The target is a DUF4286 family protein from Alphaproteobacteria. The site is a largely helical patch where acidic side chains sit beside hydrophobic ones, and the binder is a nanobody (VHH). All structures and binding effects described here are computed predictions, not laboratory measurements.

The target sequence is: MKQLEHPWFLSVQMDVDPSHESLFHEVYETEHIPALLEVPGVRSVRRFRRNEELRIALGGEVQTLSFPAEPGFTALYELADPEIILGSQWAKAVEAGRWSSLVRPFTSNRRHTIHSTVSWKTKS

The starting nanobody is: QVQLQESGGGTVQPGGSLKLSCSAAPELYSRLAFMGWFRQAPGQEREFVAGIVLFTSRTYYADSVKGRFTISRDNAMNAVYLQMNSVKAEDTAVYYCAAARVLDGLREAGYYDYWGQGTQVTVSS

In silico complex, binder last:
């Protein structure tokens, strides 16, 4: 049986000025993510938009939760090793294309967190 | 400009212990990927001794010092330390602290951007 290599996840969250949201998605998808995916050990990237409201059953009843201070967008990078983000290939890829000049200045509320896999459970 | 400052060198008997310290300028330390120690004996090339990745705290050692030397860090002091135990005559060298902004080749001197002035360690009986 092959021993599984547990991935690490880098979560990169931010808000974007509504006037630049279309450019934000365009550059992210066509330039930024493709460059980062070329870095050895970057396995996948997924991007998310946060719903402003969440309704969820907690403690035996439905609750309505809202966290307006949280960033609206998340990119989740699956990494083979957390030290990848310290390398020159990562550093170059992050700055490639139009991201640094035309997108980054219009973003705010940035949060970067790194996560190791504690457990991985799936329905079989 | 002094970006890295070593201290702790001196004379030690074979089998003894010595602790080297290296502090980075405050504005530099938070931008470093890793720090390490190299050494150079007369007539020899500078060789890797030990290194530490400042994010993960993973440590790396030259085979010649494994089990005898320990590298550690102190973020509050912007510093790394090299604890040298069970020292041998062949450990006699100038020890250089080094630091790098990116983690490309921690064992190779060419990947380090900043160097200390060096501190002499002499193992004599």

Residues are numbered sequentially along each chain, not by an antibody scheme. In the nanobody's CDR2 loop, R58 forms salt bridges with target D81 and E83, V53 and T56 also meet E83, and F55 lies on a hydrophobic patch. In CDR3, V102, L103 and D104 follow the target from L86 to S88, while A33 in CDR1 touches L86. Each mutant is made from the best design so far, called the parent, and compared with it.

What does V102→S do in CDR3, where the valine rests against target G87 and S88? Predicted binding is much weaker, and the mutant cannot be placed reliably on the target. Serine is smaller and more polar, so it probably cannot supply the nonpolar cover that valine gives this spot.

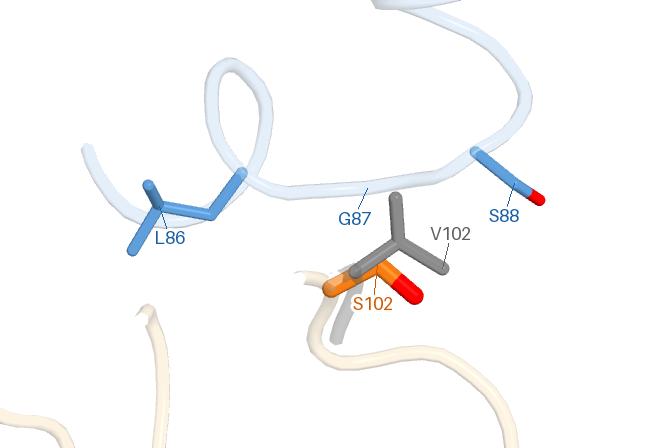
V102→S near target L86, G87 and S88, with the old side chain in gray, the new one in orange and target residues in blue. Dashes in these pictures mark polar contacts in a single prediction; the text follows the consensus of the predictions, so the two can differ.

How does V53→L + R58→G fare in CDR2? Both original residues touch target E83, and the arginine pairs its charge with D81 and E83. The mutant scores far below the parent and has no dependable bound structure. Removing the salt bridges is a plausible cause, though the larger leucine could also contribute.

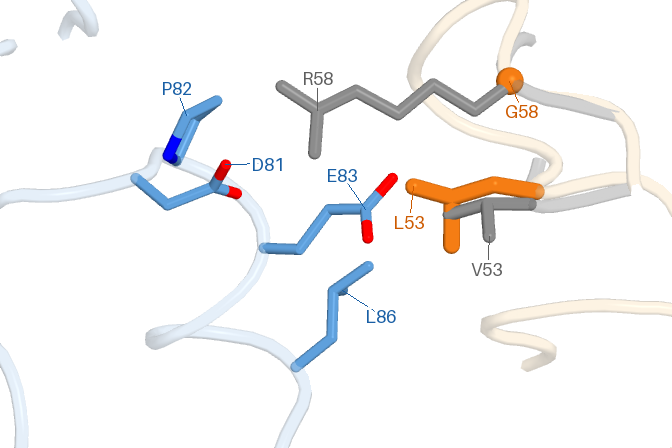
V53→L + R58→G, laid onto the parent's pose beside target D81, P82, E83 and L86.

What about R58→K, which offers target D81 and E83 a different positive side chain? This edit is predicted to weaken binding. The pose is too uncertain to read contacts from, but the result suggests that charge alone does not replace arginine's reach and broad hydrogen-bonding tip.

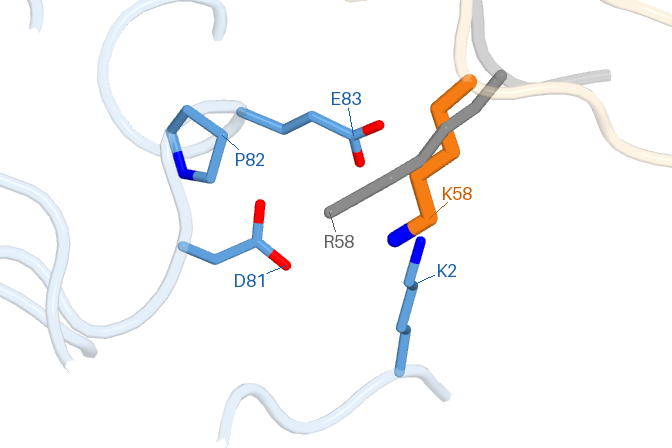
R58→K with target K2, D81, P82 and E83.

What happens with L103→R in CDR3? The leucine lies against target E83 and L86, and its backbone hydrogen-bonds to that of L86. The mutant scores about level with the parent, which stays in place. Arginine keeps those contacts and adds a salt bridge to E83. Its long stem may stand in for leucine, while the cost of taking charges out of water may cancel the gain from pairing them.

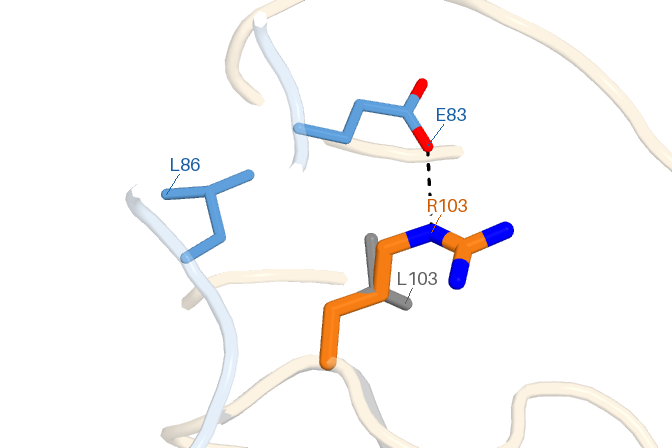
L103→R beside target E83 and L86.

Where does V102→I + A109→P lead? Both positions are in CDR3, with V102 against target G87 and S88 and A109 making no lasting contact. The modelled interface improves, and this mutant becomes the parent. Isoleucine meets the same target residues, while proline stays out of steady contact. Fuller packing at 102 or a stiffer loop could explain the gain, and this pair alone cannot separate them.

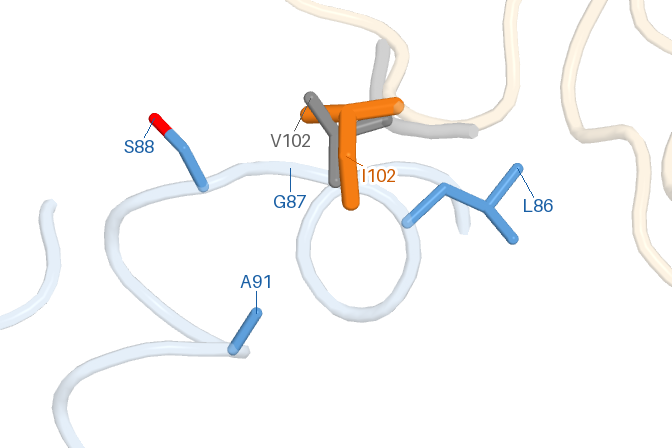
V102→I among target L86, G87, S88 and A91.

How does R58→K behave in this new parent, where arginine still bridges target D81 and E83 and leans on E83? Predicted binding is again weaker. This time the contacts can be read: lysine keeps the salt bridges but loses the packing against E83, and binder T56 loses its hydrogen bond to that residue. Arginine's shape seems to help organize its neighbours.

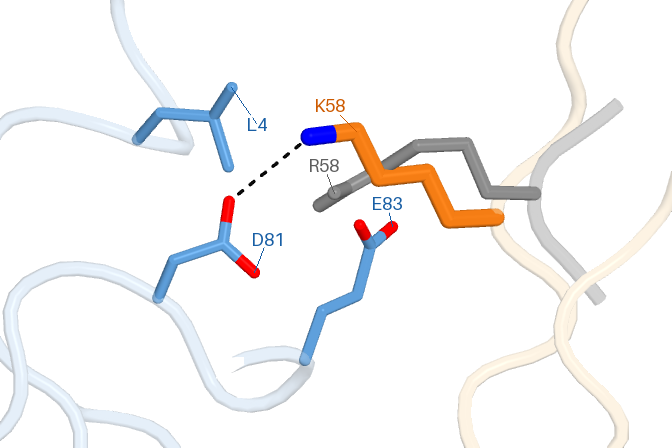
R58→K with target L4, D81 and E83.

What comes of A33→Y + L103→I? The CDR1 alanine touches target L86, and the CDR3 leucine contacts both L86 and E83. The pair is predicted to weaken binding greatly, leaving no trustworthy pose. Tyrosine may be too bulky for alanine's place, or isoleucine the wrong shape for leucine's, or both.

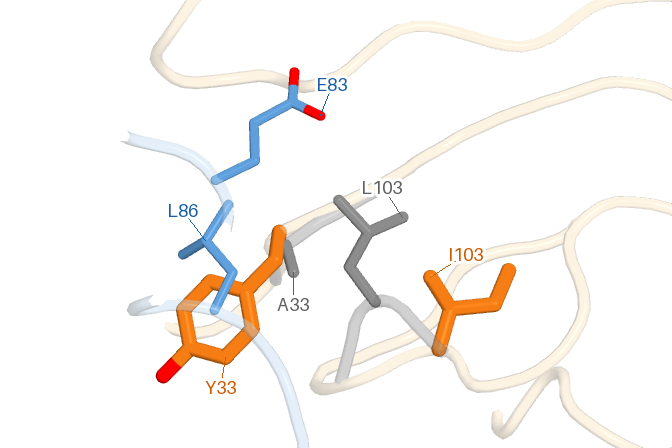
A33→Y + L103→I, laid onto the parent's pose near target E83 and L86.

What is the effect of T56→I, at a CDR2 threonine that touches target P82 and E83 and hydrogen-bonds to E83? Predicted binding is stronger, and the edit is carried forward. Isoleucine gives up the hydrogen bond but settles against P82 and W8, a tryptophan on a target strand, while binder Y60 comes to rest on E83. Nonpolar contact with these rings is apparently worth more than the lost bond.

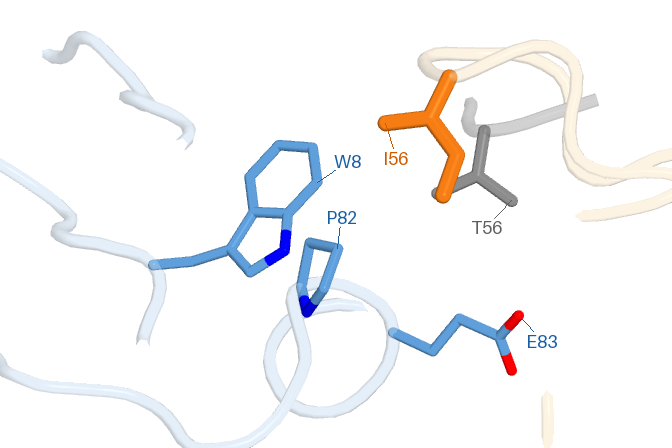
T56→I beside target W8, P82 and E83.

And A100→G, at a CDR3 alanine with no steady target contact? The mutant scores above the parent and replaces it. Glycine makes no steady contact either, and binder Y60 loses its packing on E83, so the contacts do not explain the gain. Extra backbone freedom might let the loop sit more comfortably.

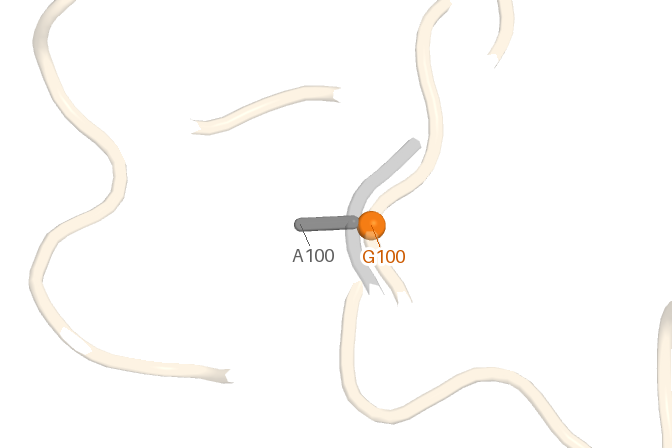
A100→G, with no target residue close enough to be drawn.

How does the interface respond to V53→P + D104→A? V53 in CDR2 touches target E83, while D104 in CDR3 lies against S88 and hydrogen-bonds to its side chain and backbone. Predicted binding is far weaker, and no convincing pose emerges. Alanine cannot make aspartate's side-chain hydrogen bonds, and proline may distort CDR2, so either edit could be responsible.

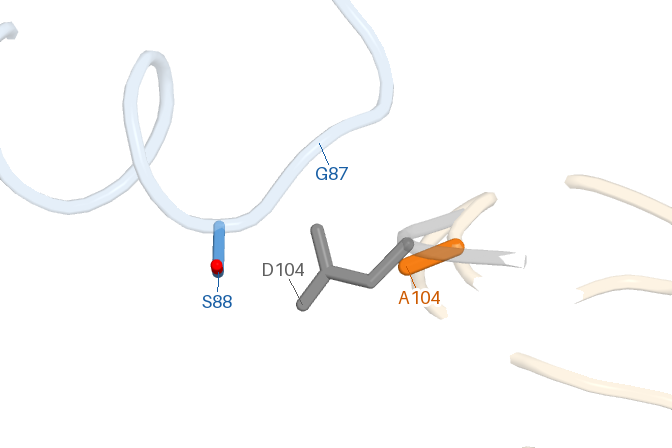
D104→A, laid onto the parent's pose next to target G87 and S88.

What follows from I56→V + R58→V, replacing the isoleucine on target W8 and P82 and the arginine on D81 and E83? The modelled interface deteriorates sharply. V56 still reaches W8 and P82, and binder Y60 gains contact with E83, but V58 only grazes E83 and forms no salt bridge. That points toward position 58, although neither edit is tested alone.

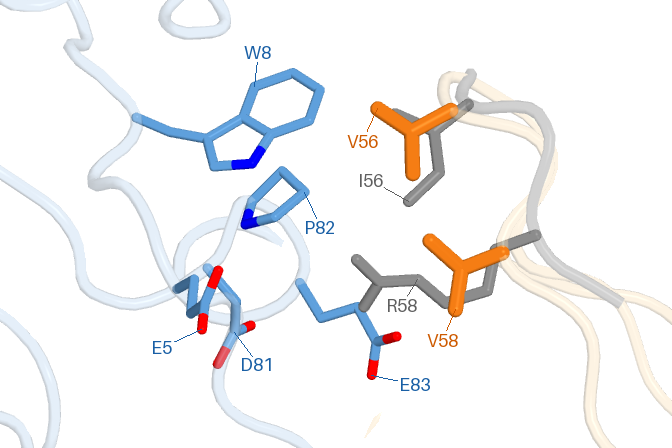
I56→V + R58→V with target E5, W8, D81, P82 and E83.

What does I102→T change, where isoleucine covers target G87 and S88? This mutant scores far below the parent. Threonine merely brushes L86 and S88, and a new contact between binder Y60 and E83 does not compensate. As with serine earlier, a small polar side chain seems poorly suited to covering the target's backbone here.

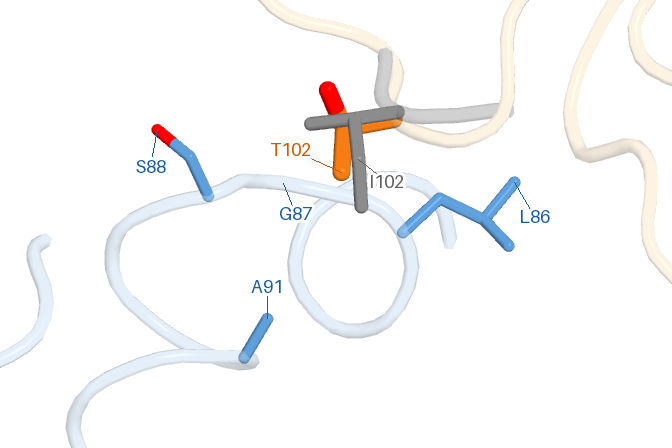
I102→T near target L86, G87, S88 and A91.

How does L103→I do on its own, swapping the leucine on target E83 and L86 for its isomer? It is predicted to weaken binding substantially. The packing and backbone hydrogen bond with L86 survive, but neither I103 nor binder R58 packs against E83, though Y60 now does. Isoleucine branches closer to the backbone, which probably makes it a poor fit for this space.

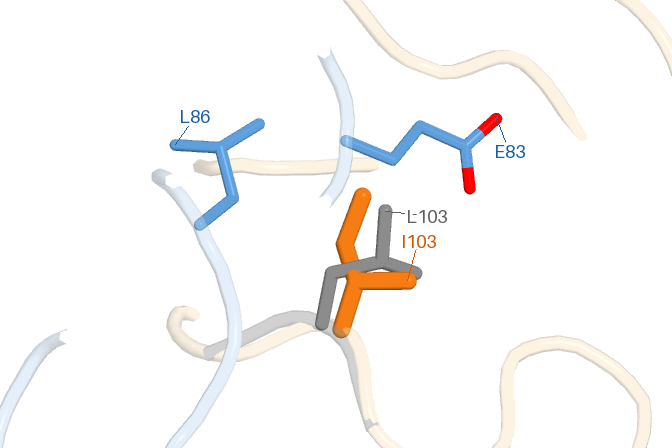
L103→I beside target E83 and L86.

What if I102→V restores the starting residue where isoleucine meets target G87 and S88? Predicted binding is weaker. Valine touches the same residues, but binder I56 loses its contact with W8, perhaps through a small shift in how the nanobody sits. Because P109 is still present, this comparison shows that isoleucine itself helps in the model.

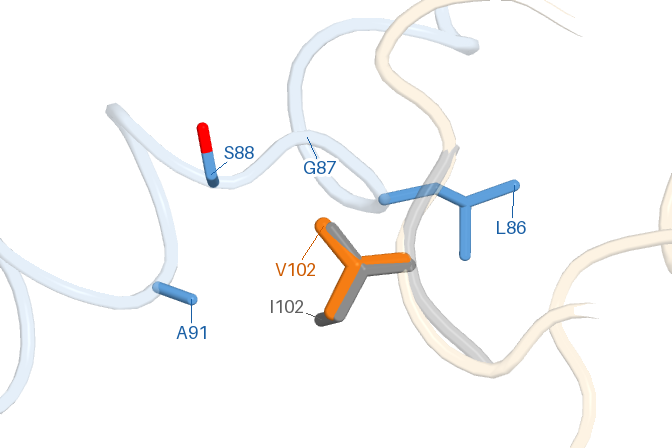
I102→V among target L86, G87, S88 and A91.

Where does R58→N + L103→V land? The arginine forms salt bridges with target D81 and E83, and the leucine contacts E83 and L86. The modelled interface deteriorates badly. Asparagine hydrogen-bonds to both acids but brings no charge, while valine retains leucine's contacts. Lost charge pairing is a likely factor, and valine's isoleucine-like branching may be another.

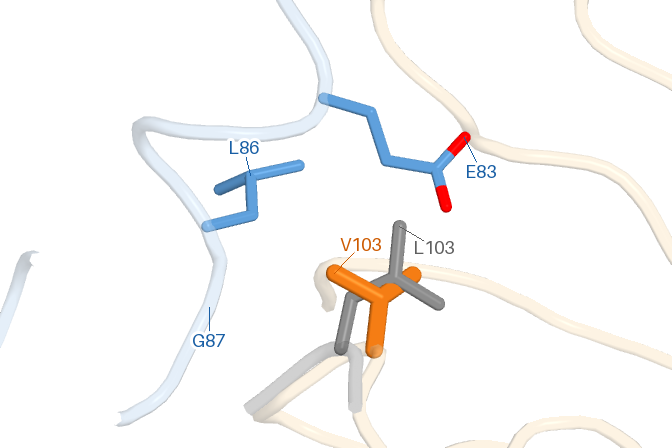
L103→V with target E83, L86 and G87.

What is the result of L103→D, at the same leucine beside target E83 and L86? The mutant scores below the parent. Aspartate holds on to L86, including the backbone hydrogen bond, but puts a negative charge near E83, and binder R58 stops packing against that residue. Repulsion probably contributes. The loss is smaller than with isoleucine, again suggesting that shape counts for more here than hydrophobicity alone.

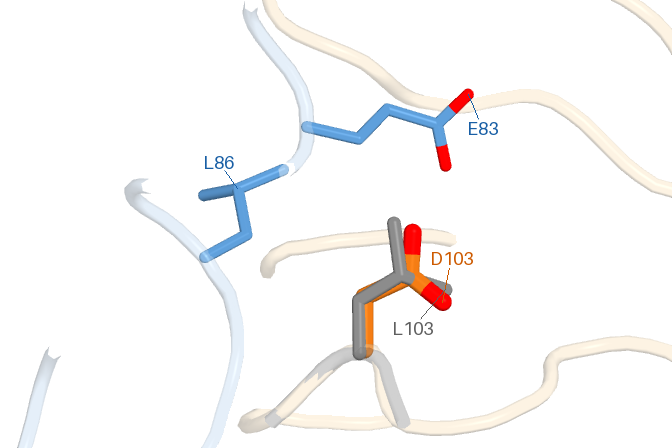
L103→D next to target E83 and L86.

How does F55→N + I56→G play out in CDR2? The phenylalanine spans target P82, I85, L86 and I114, and the isoleucine meets W8 and P82. Predicted binding is much weaker. Asparagine touches P82 and L86 and hydrogen-bonds to the P82 backbone, but misses I85 and I114. Glycine hardly reaches the target, and binder R58 loses its salt bridge and packing with E83. Together the edits seem to strip away the loop's hydrophobic footing.

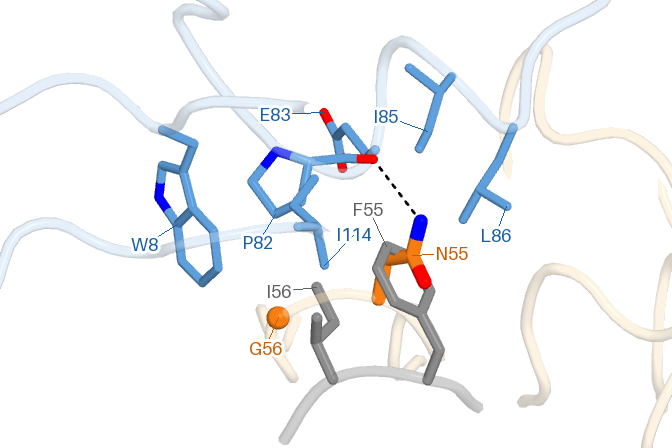
F55→N + I56→G with target W8, P82, E83, I85, L86 and I114.

What does I56→K do in place of the isoleucine on target W8 and P82? The edit is predicted to weaken binding severely. Lysine still lies against W8 but loses P82 and gains no salt bridge with the nearby acids. This position appears to favor compact nonpolar bulk over a long, charged chain.

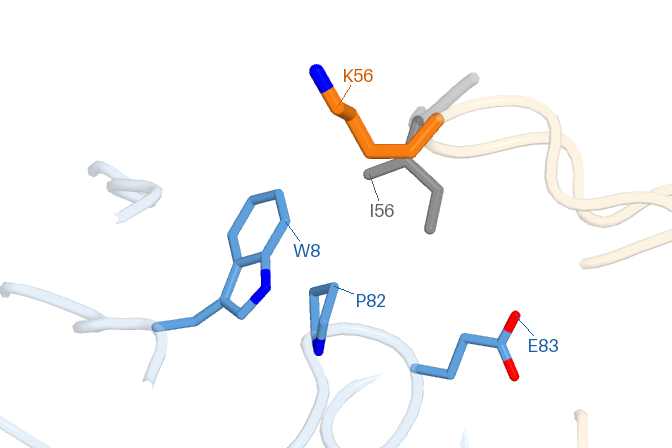
I56→K beside target W8, P82 and E83.

The best design overall carries T56→I + A100→G + V102→I + A109→P. It scores far above the starting nanobody, and its interface is predicted with moderate confidence.

Its sequence is: QVQLQESGGGTVQPGGSLKLSCSAAPELYSRLAFMGWFRQAPGQEREFVAGIVLFISRTYYADSVKGRFTISRDNAMNAVYLQMNSVKAEDTAVYYCAAGRILDGLREPGYYDYWGQGTQVTVSS

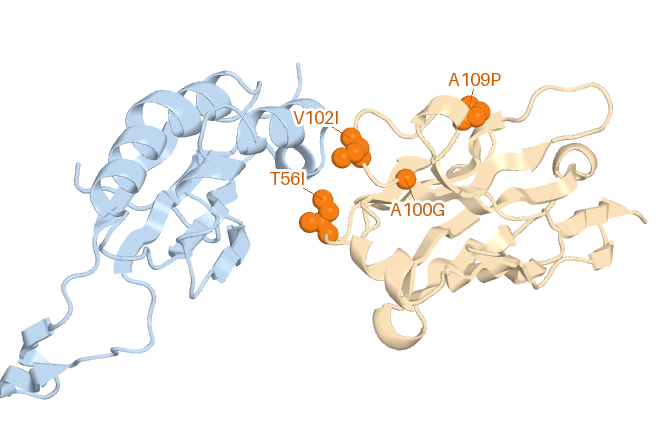
The final complex, with the target in pale blue, the binder in pale orange and the side chains that differ from the start as orange spheres.

Against this target, the predictions favor a binder that pairs with the acids while covering the nonpolar surface around them. In CDR2, that means arginine at 58 for target D81 and E83, where even lysine falls short, and isoleucine at 56 for W8 and P82. In CDR3, it means isoleucine at 102 over G87 and S88, and leucine at 103, with its backbone bonded to L86. Arginine does about as well at 103. Glycine at 100 helps without steady contact, while P109 is never tested alone.

The best design also keeps aromatic F55 on the hydrophobic patch, small A33 against target L86, V53 against E83 and D104 hydrogen-bonded to S88. These change only in paired edits, so their individual importance is less certain. Binder Y60, never edited, adds a hydrogen bond to E83 in the final model. The predictions argue against small polar residues at 102, a negative charge or branching next to the backbone at 103, lysine at 56, and combinations that remove the charge at 58 or the hydrophobic bulk at 55 and 56.